# Editing a minibinder against Armadillo repeat containing 7

The target is Armadillo repeat containing 7 from Myxinidae.

Target sequence: MSRRSGPEGETRLEYLQKLVTEYEDSGSADYKEQVMANLANFAYDPSNHEWLLQLNVSDLFLDAVAEEREPKMEFAIGGLCNLAMNPTARASIIDKDGVSVVMLCLSSSNEETVLSGLSTLWLLARPGLRCGAGSCPSVPEAAVQGAVRLARADSSRVRNLSTIFLQDCCTSEQVTEAEKSESGSVVGIPLPPATP

Starting binder sequence: SADELKEAVSDALSVLKEIAKEVDGKLGKGKKRKAKRRVRAAKSLAESIQKEDDEEKLEEGLEELLQLMKLIYVRYLDDPE

Predicted structure:
Amino acid sequence: MSRRSGPEGETRLEYLQKLVTEYEDSGSADYKEQVMANLANFAYDPSNHEWLLQLNVSDLFLDAVAEEREPKMEFAIGGLCNLAMNPTARASIIDKDGVSVVMLCLSSSNEETVLSGLSTLWLLARPGLRCGAGSCPSVPEAAVQGAVRLARADSSRVRNLSTIFLQDCCTSEQVTEAEKSESGSVVGIPLPPATP
Amino acid sequence: SADELKEAVSDALSVLKEIAKEVDGKLGKGKKRKAKRRVRAAKSLAESIQKEDDEEKLEEGLEELLQLMKLIYVRYLDDPE
Repeated sequence: MSRRSGPEGETRLEYLQKLVTEYEDSGSADYKEQVMANLANFAYDPSNHEWLLQLNVSDLFLDAVAEEREPKMEFAIGGLCNLAMNPTARASIIDKDGVSVVMLCLSSSNEETVLSGLSTLWLLARPGLRCGAGSCPSVPEAAVQGAVRLARADSSRVRNLSTIFLQDCCTSEQVTEAEKSESGSVVGIPLPPATP
Repeated sequence: SADELKEAVSDALSVLKEIAKEVDGKLGKGKKRKAKRRVRAAKSLAESIQKEDDEEKLEEGLEELLQLMKLIYVRYLDDPE
């Protein structure tokens, strides 16, 4: 059963479809930013998640993150973070190689983009997948490296969230290896294999 | 069991009420607005979970609820400075 939620009395799905169509059809960067912010805001309400997924809005969010242009990047990763509360959305985002895209947020100069990126990675690399024996191979080395760097950031919120990501989603071996890369200690000479 | 999982959701709702009080008392206007939206989402999720009878769906929903509650706390309320 559809419910009415749009300005013109249309169902929520119909209204969201109009927003998606307007986003895809527009050549105006400013207008695309406004629509992206609107779509991201609808993702706060879990009742919209099924419709947003049906309309492939996660693809729009991922594409916008990959463009790496603020403030649209912030809006898009915020929307992904909101969607990632939903287990079906998490699976879909992972299937689309979304972790690789979300990692781009960790290098942003916009603190909100970094915080949403860390939050999304933490949700995608669920403790169950991570903490279950043999179930957490999915956290890429680059994500671990980014979080290690951010654990030393000036922002206390960034440090705190990156530390929790490392604790909840990464093995001690992954963190140790990433710490070597970030310190520059891995530059240069690989250890030779034992020779007979 | 389903009954144990529903009891855990009820316990999480009690914790969520305390989180809501901290949001109201500790956050400035802009952060408060964003945190309140996530608290509202968590409450809606918890209410939906209470209606579910399938143990697997209950377990999945409870996990989602707890992660959302942890996100709210870590991102907005657990500021050591």

All structures and effects described here are model-based predictions, and none has been checked by experiment.

## 1. K31->R, R38->K, S44->M and Q67->M

The combined K31->R, R38->K, S44->M and Q67->M change is predicted to help binding. On binder helix 2, R31 adds a salt bridge to target E112, K38 preserves the contacts with target Y44 and N82, and M44 reaches target P46, which serine did not. On helix 3, M67 extends its packing from target W122 to R126 and L129. Added nonpolar contact plausibly contributes, though no edit is isolated. This mutant becomes the running best.

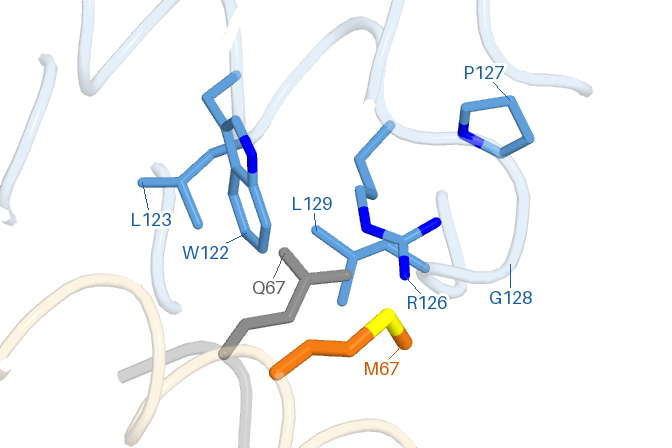
Q67->M near target W122, R126 and L129, with the old side chain gray, the new one orange and target residues blue. Only one of the repeated predictions is pictured each time, with dashes for its possible hydrogen bonds; a bond that most other predictions lack is treated as absent in the text.

## 2. L68->I

Scoring L68->I suggests better binding to the target. Both side chains pack against target M85 from binder helix 3, so the contacts do not explain the gain. Isoleucine, which branches closer to the backbone, may simply fit better. The edit is carried forward.

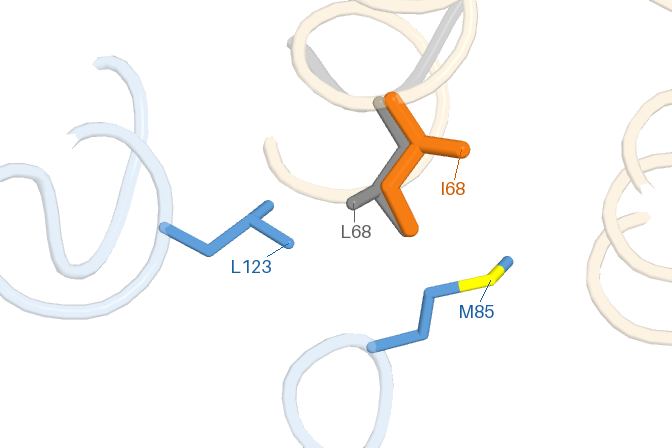
L68->I beside target M85 and L123.

## 3. K38->P and K70->R

If K38->P and K70->R were made, binding would probably be severely compromised. Binder P38 loses lysine's packing on target Y44 and hydrogen bond to N82, and proline tends to disrupt helices. On helix 3, R70 keeps the salt bridge to target D168 and trades W122 for I164 and Q167. Proline is the likelier culprit, but both edits are dropped.

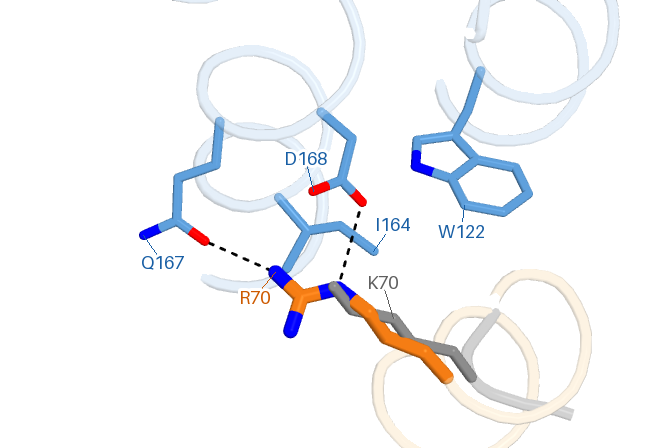
K70->R among target W122, I164, Q167 and D168.

## 4. L71->M and R75->Q

The L71->M and R75->Q change is predicted to hurt binding badly. On binder helix 3, M71 touches target S119, W122 and L123, as leucine does. Q75 retains only a hydrogen bond to target S119, giving up arginine's salt bridge to E112 and contacts with L115 and S116. Binder K34 also loses its bridge to target E112. The shorter, uncharged glutamine probably accounts for much of the loss, and the running best stands.

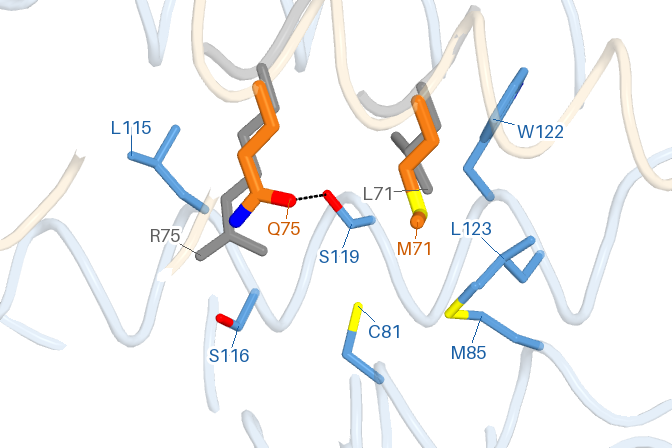
R75->Q and L71->M near target L115, S116, S119, W122 and L123.

## 5. K38->P and M44->R

Scoring K38->P with M44->R suggests much poorer binding. The edits remove helix 2 side chains that contact target Y44, N82 and P46, and the mutant cannot be placed reliably on the target. Proline again falls under suspicion, although the arginine may contribute. Neither edit is kept.

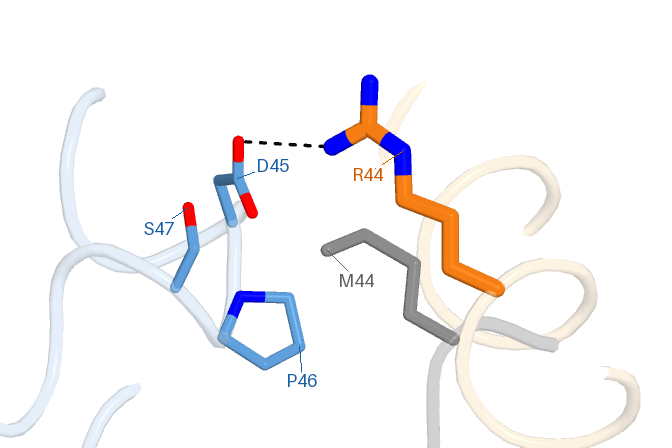
M44->R near target D45, P46 and S47.

## 6. R37->Y, L71->F, P80->H and E81->Q

If R37->Y, L71->F, P80->H and E81->Q were made, binding would probably be much weaker. On binder helix 2, Y37 still lies against target Y44 but lacks arginine's hydrogen bonding to N41. The bulkier F71 adds contact with target C81 and M85. In the binder's terminal loop, H80 packs on target N160, while Q81 finds no lasting partner. The extra packing may not compensate for the lost polar anchor, and the mutant is set aside.

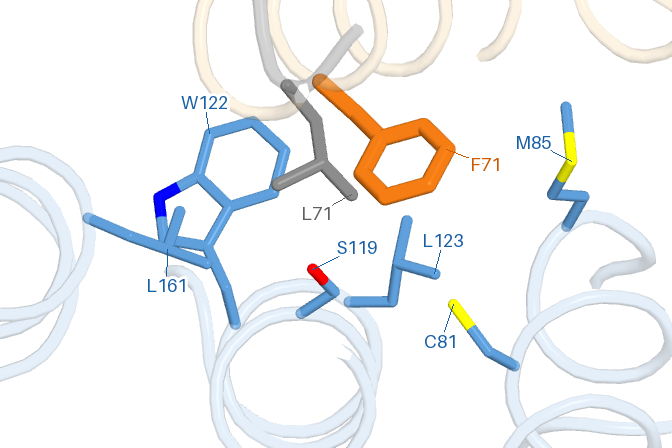
L71->F among target C81, M85, S119, W122 and L123.

## 7. E63->Q, E64->D, L66->A and K70->M

The E63->Q, E64->D, L66->A and K70->M change, all on binder helix 3, is predicted to hurt binding. Positions 63 and 66 make no stable target contact before or after, and D64 preserves the salt bridge to target R90. M70 still packs on target W122 but has no charge to pair with D168, and binder R75 loses its hydrogen bond to target S119. These polar losses may explain the decline. The running best is unchanged.

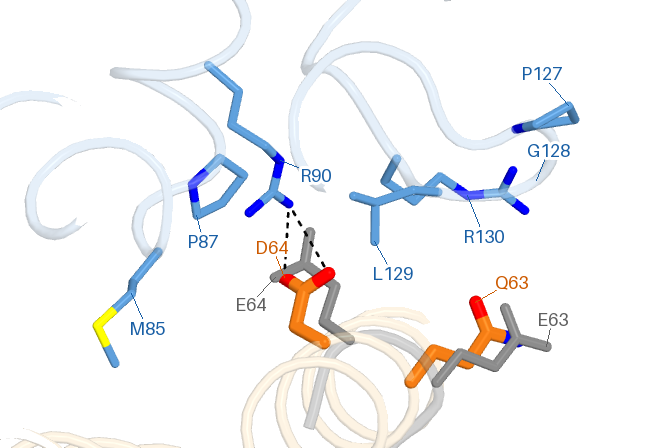
E64->D and E63->Q near target P87, R90 and R130.

## 8. K34->N, K38->A, A41->Q and E63->D

Scoring K34->N, K38->A, A41->Q and E63->D together suggests far poorer binding. Binder N34 forfeits the salt bridges to target E74 and E112, and A38 is too short to reach target N82. Q41 gains target Y44 and a hydrogen bond to the A43 backbone but leaves M85, while binder D63 only grazes target R126. Removing both helix 2 lysines is a plausible cause. The edits are discarded.

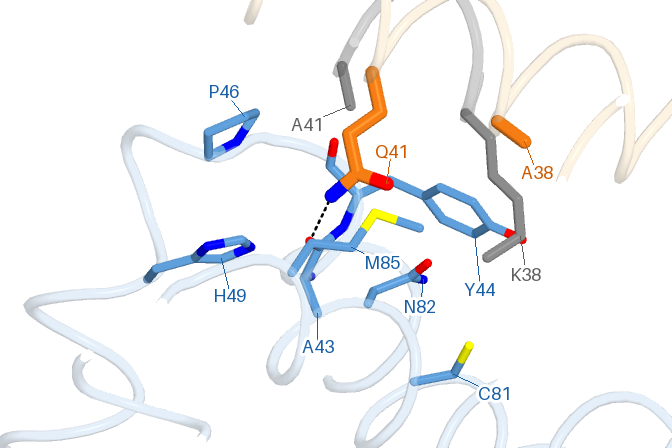
A41->Q and K38->A near target A43, Y44, P46, N82 and M85.

## 9. E60->L and M67->L

If E60->L and M67->L were made, binding would probably be improved. Binder position 60 has no consistent target contact with either residue. Further along helix 3, L67 keeps methionine's contacts with target R126 and L129 and adds W122 and G128. Binder E64 gains a salt bridge and a hydrogen bond with target R130, although binder K70 leaves target W122. Helix 3 seems to sit better against this target loop, and the pair joins the running best.

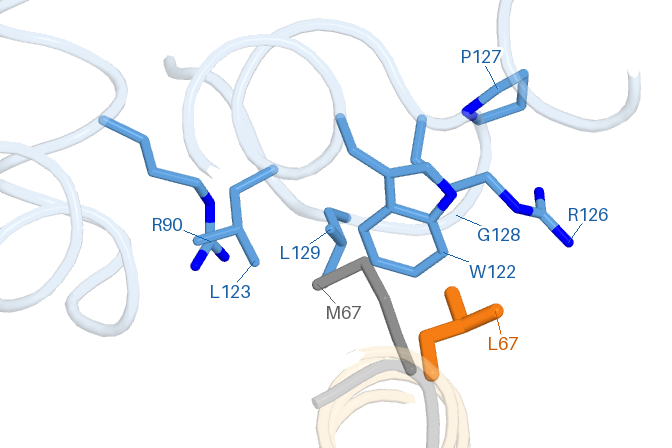
M67->L against target W122, R126, G128 and L129.

## 10. R37->H, K38->Y, M44->L and E81->H

The R37->H, K38->Y, M44->L and E81->H change is predicted to hurt binding greatly. Binder H37 loses the hydrogen bond to the backbone of target N41, L44 no longer packs on target P46, and H81 gives up a salt bridge to target R159. Y38 keeps the hydrogen bond to target N82 and adds packing on Y44 and M85, so that bond alone does not appear sufficient. Blame cannot be assigned to one edit, and none is kept.

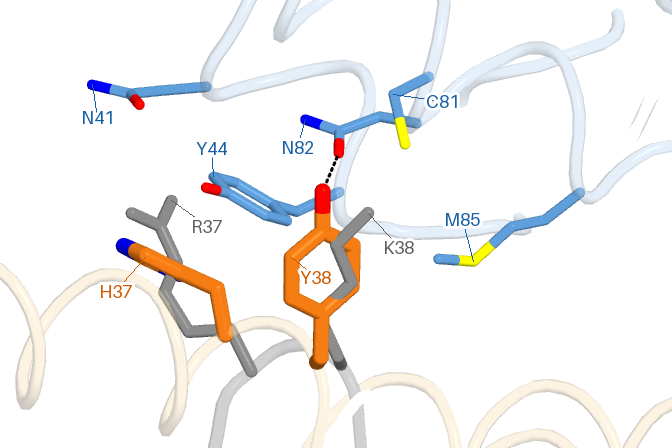
K38->Y and R37->H near target N41, Y44, N82 and M85.

## 11. K38->M and A42->K

Scoring K38->M with A42->K suggests much poorer binding, with no dependable bound arrangement. Methionine cannot donate the hydrogen bond that binder K38 makes to target N82. One turn along helix 2, lysine puts a long, charged side chain where alanine just brushes target M85. Either edit could be responsible, and the running best remains.

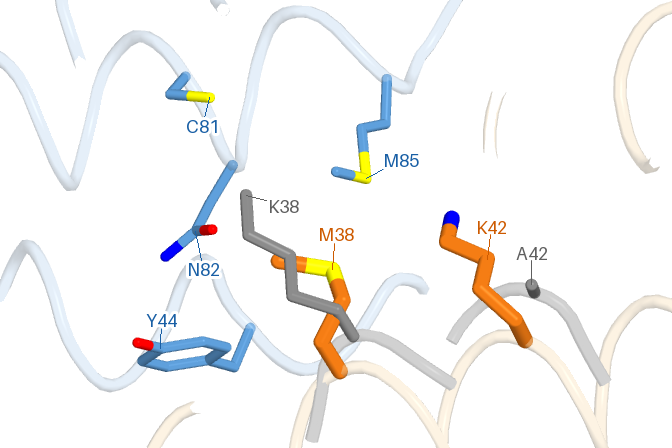
K38->M and A42->K near target Y44, N82 and M85.

## 12. S48->M and K57->E

If S48->M and K57->E were made, binding would probably be stronger. Neither serine nor methionine at binder position 48, on helix 2, makes steady contact. On helix 3, E57 forms a salt bridge with target R130, where lysine had no partner. Elsewhere, binder V74 and R75 gain packing on target N160 and L161, respectively. Charge complementarity is the simplest explanation, though it is not tested alone. Both edits are carried forward.

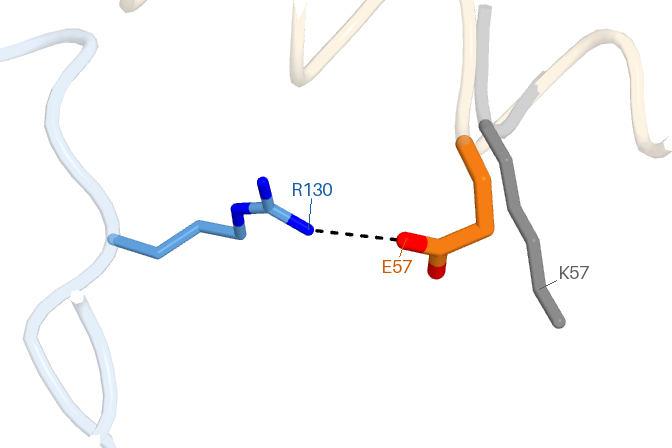
K57->E beside target R130.

## 13. E64->G and R75->Y

The E64->G and R75->Y change is predicted to hurt binding severely. Binder G64 loses the salt bridges to target R90 and R130, and glycine may loosen helix 3. Y75 hydrogen-bonds to target E112 and packs on L115, but lacks arginine's charge and its bonds to S116, S119 and R157. Either loss could be costly, and both edits are dropped.

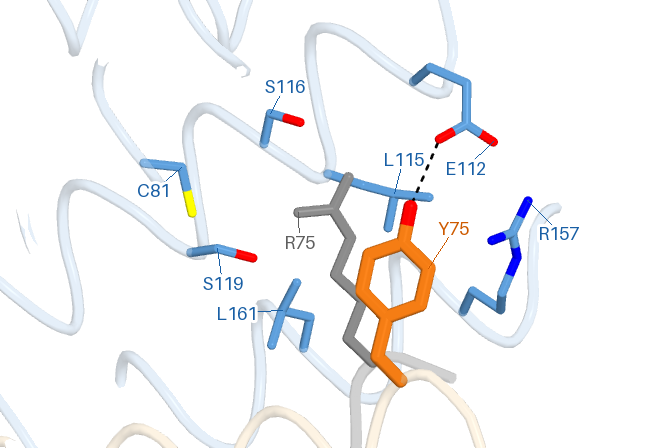
R75->Y near target E112, L115, S116, S119 and R157.

## 14. A41->G

Scoring A41->G suggests essentially unchanged binding. Removing this methyl group from binder helix 2 reduces packing on target P46 and M85 to glancing contact. Binder M44 and M48 gain contact with target D45 and P46, respectively, which may compensate. The running best keeps its alanine.

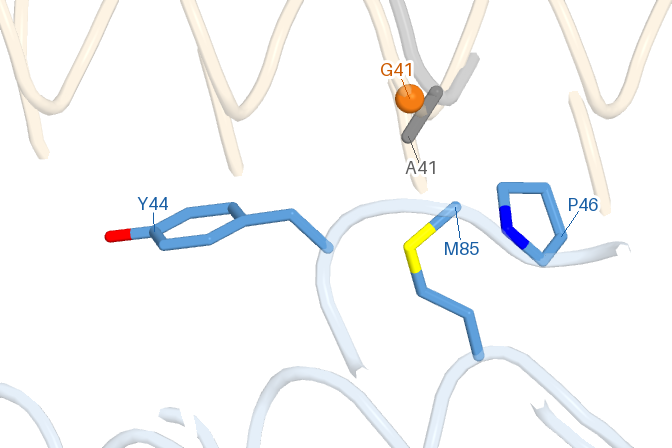
A41->G near target Y44, P46 and M85.

## 15. R37->I

If R37->I were made, binding would probably be heavily compromised. From binder helix 2, arginine hydrogen-bonds to the side chain and backbone of target N41 and lies against Y44. Isoleucine's side chain cannot make these bonds, and no reliable complex is predicted. This single edit supports the inference from mutants 6 and 10 that R37 is an anchor, and it is not kept.

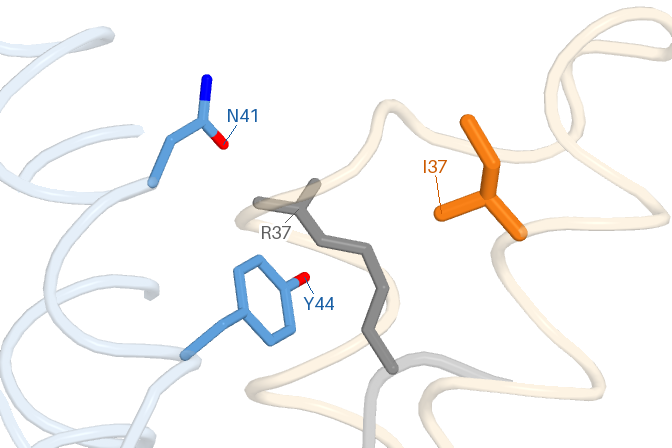
R37->I near target N41 and Y44, with the mutant laid onto the earlier design's pose.

## What the target wants from a binder

The best design overall is mutant 12, which is predicted to bind far better than the starting binder.

Final binder sequence: SADELKEAVSDALSVLKEIAKEVDGKLGKGRKRKAKRKVRAAKMLAEMIQKEDDEEELELGLEELLLIMKLIYVRYLDDPE

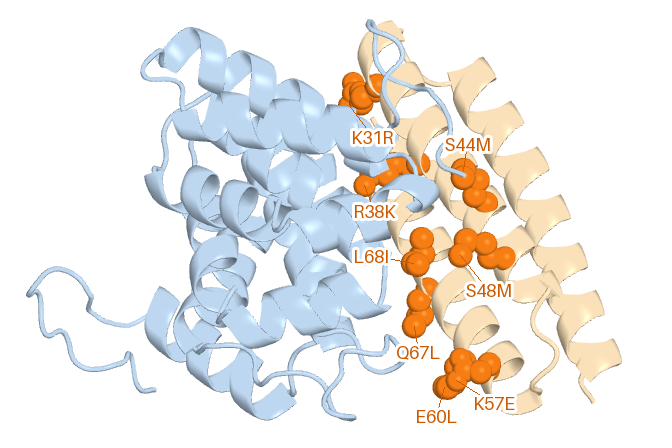
The final complex, with the target pale blue, the binder pale orange and side chains that differ from the start as orange spheres.

On binder helix 2, the predictions favor long, positively charged side chains: R37 for target N41 and Y44, K38 for target N82, and K34 for target E74 and E112. The evidence is clearest for R37, the only one replaced alone. Binder M44 covers target P46, and position 41 tolerates alanine or glycine.

On helix 3, they favor aliphatic residues at binder L67, I68, L71 and V74, against target M85, W122, L123, L129, L161 and I164. Matched charges surround this patch: binder E57 and E64 pair with target R130, with E64 also reaching R90, while binder K70 pairs with target D168. Binder R75 bridges to target E112 and hydrogen-bonds to S116 and S119. In the terminal loop, binder D78 and D79, never edited, engage target N160, S156 and R157.

The predictions argue against replacing binder R37 or R75, placing proline or glycine at helical positions 38 or 64, and trading salt bridges or hydrogen bonds for bulk, although most of these warnings rest on mutants with several edits.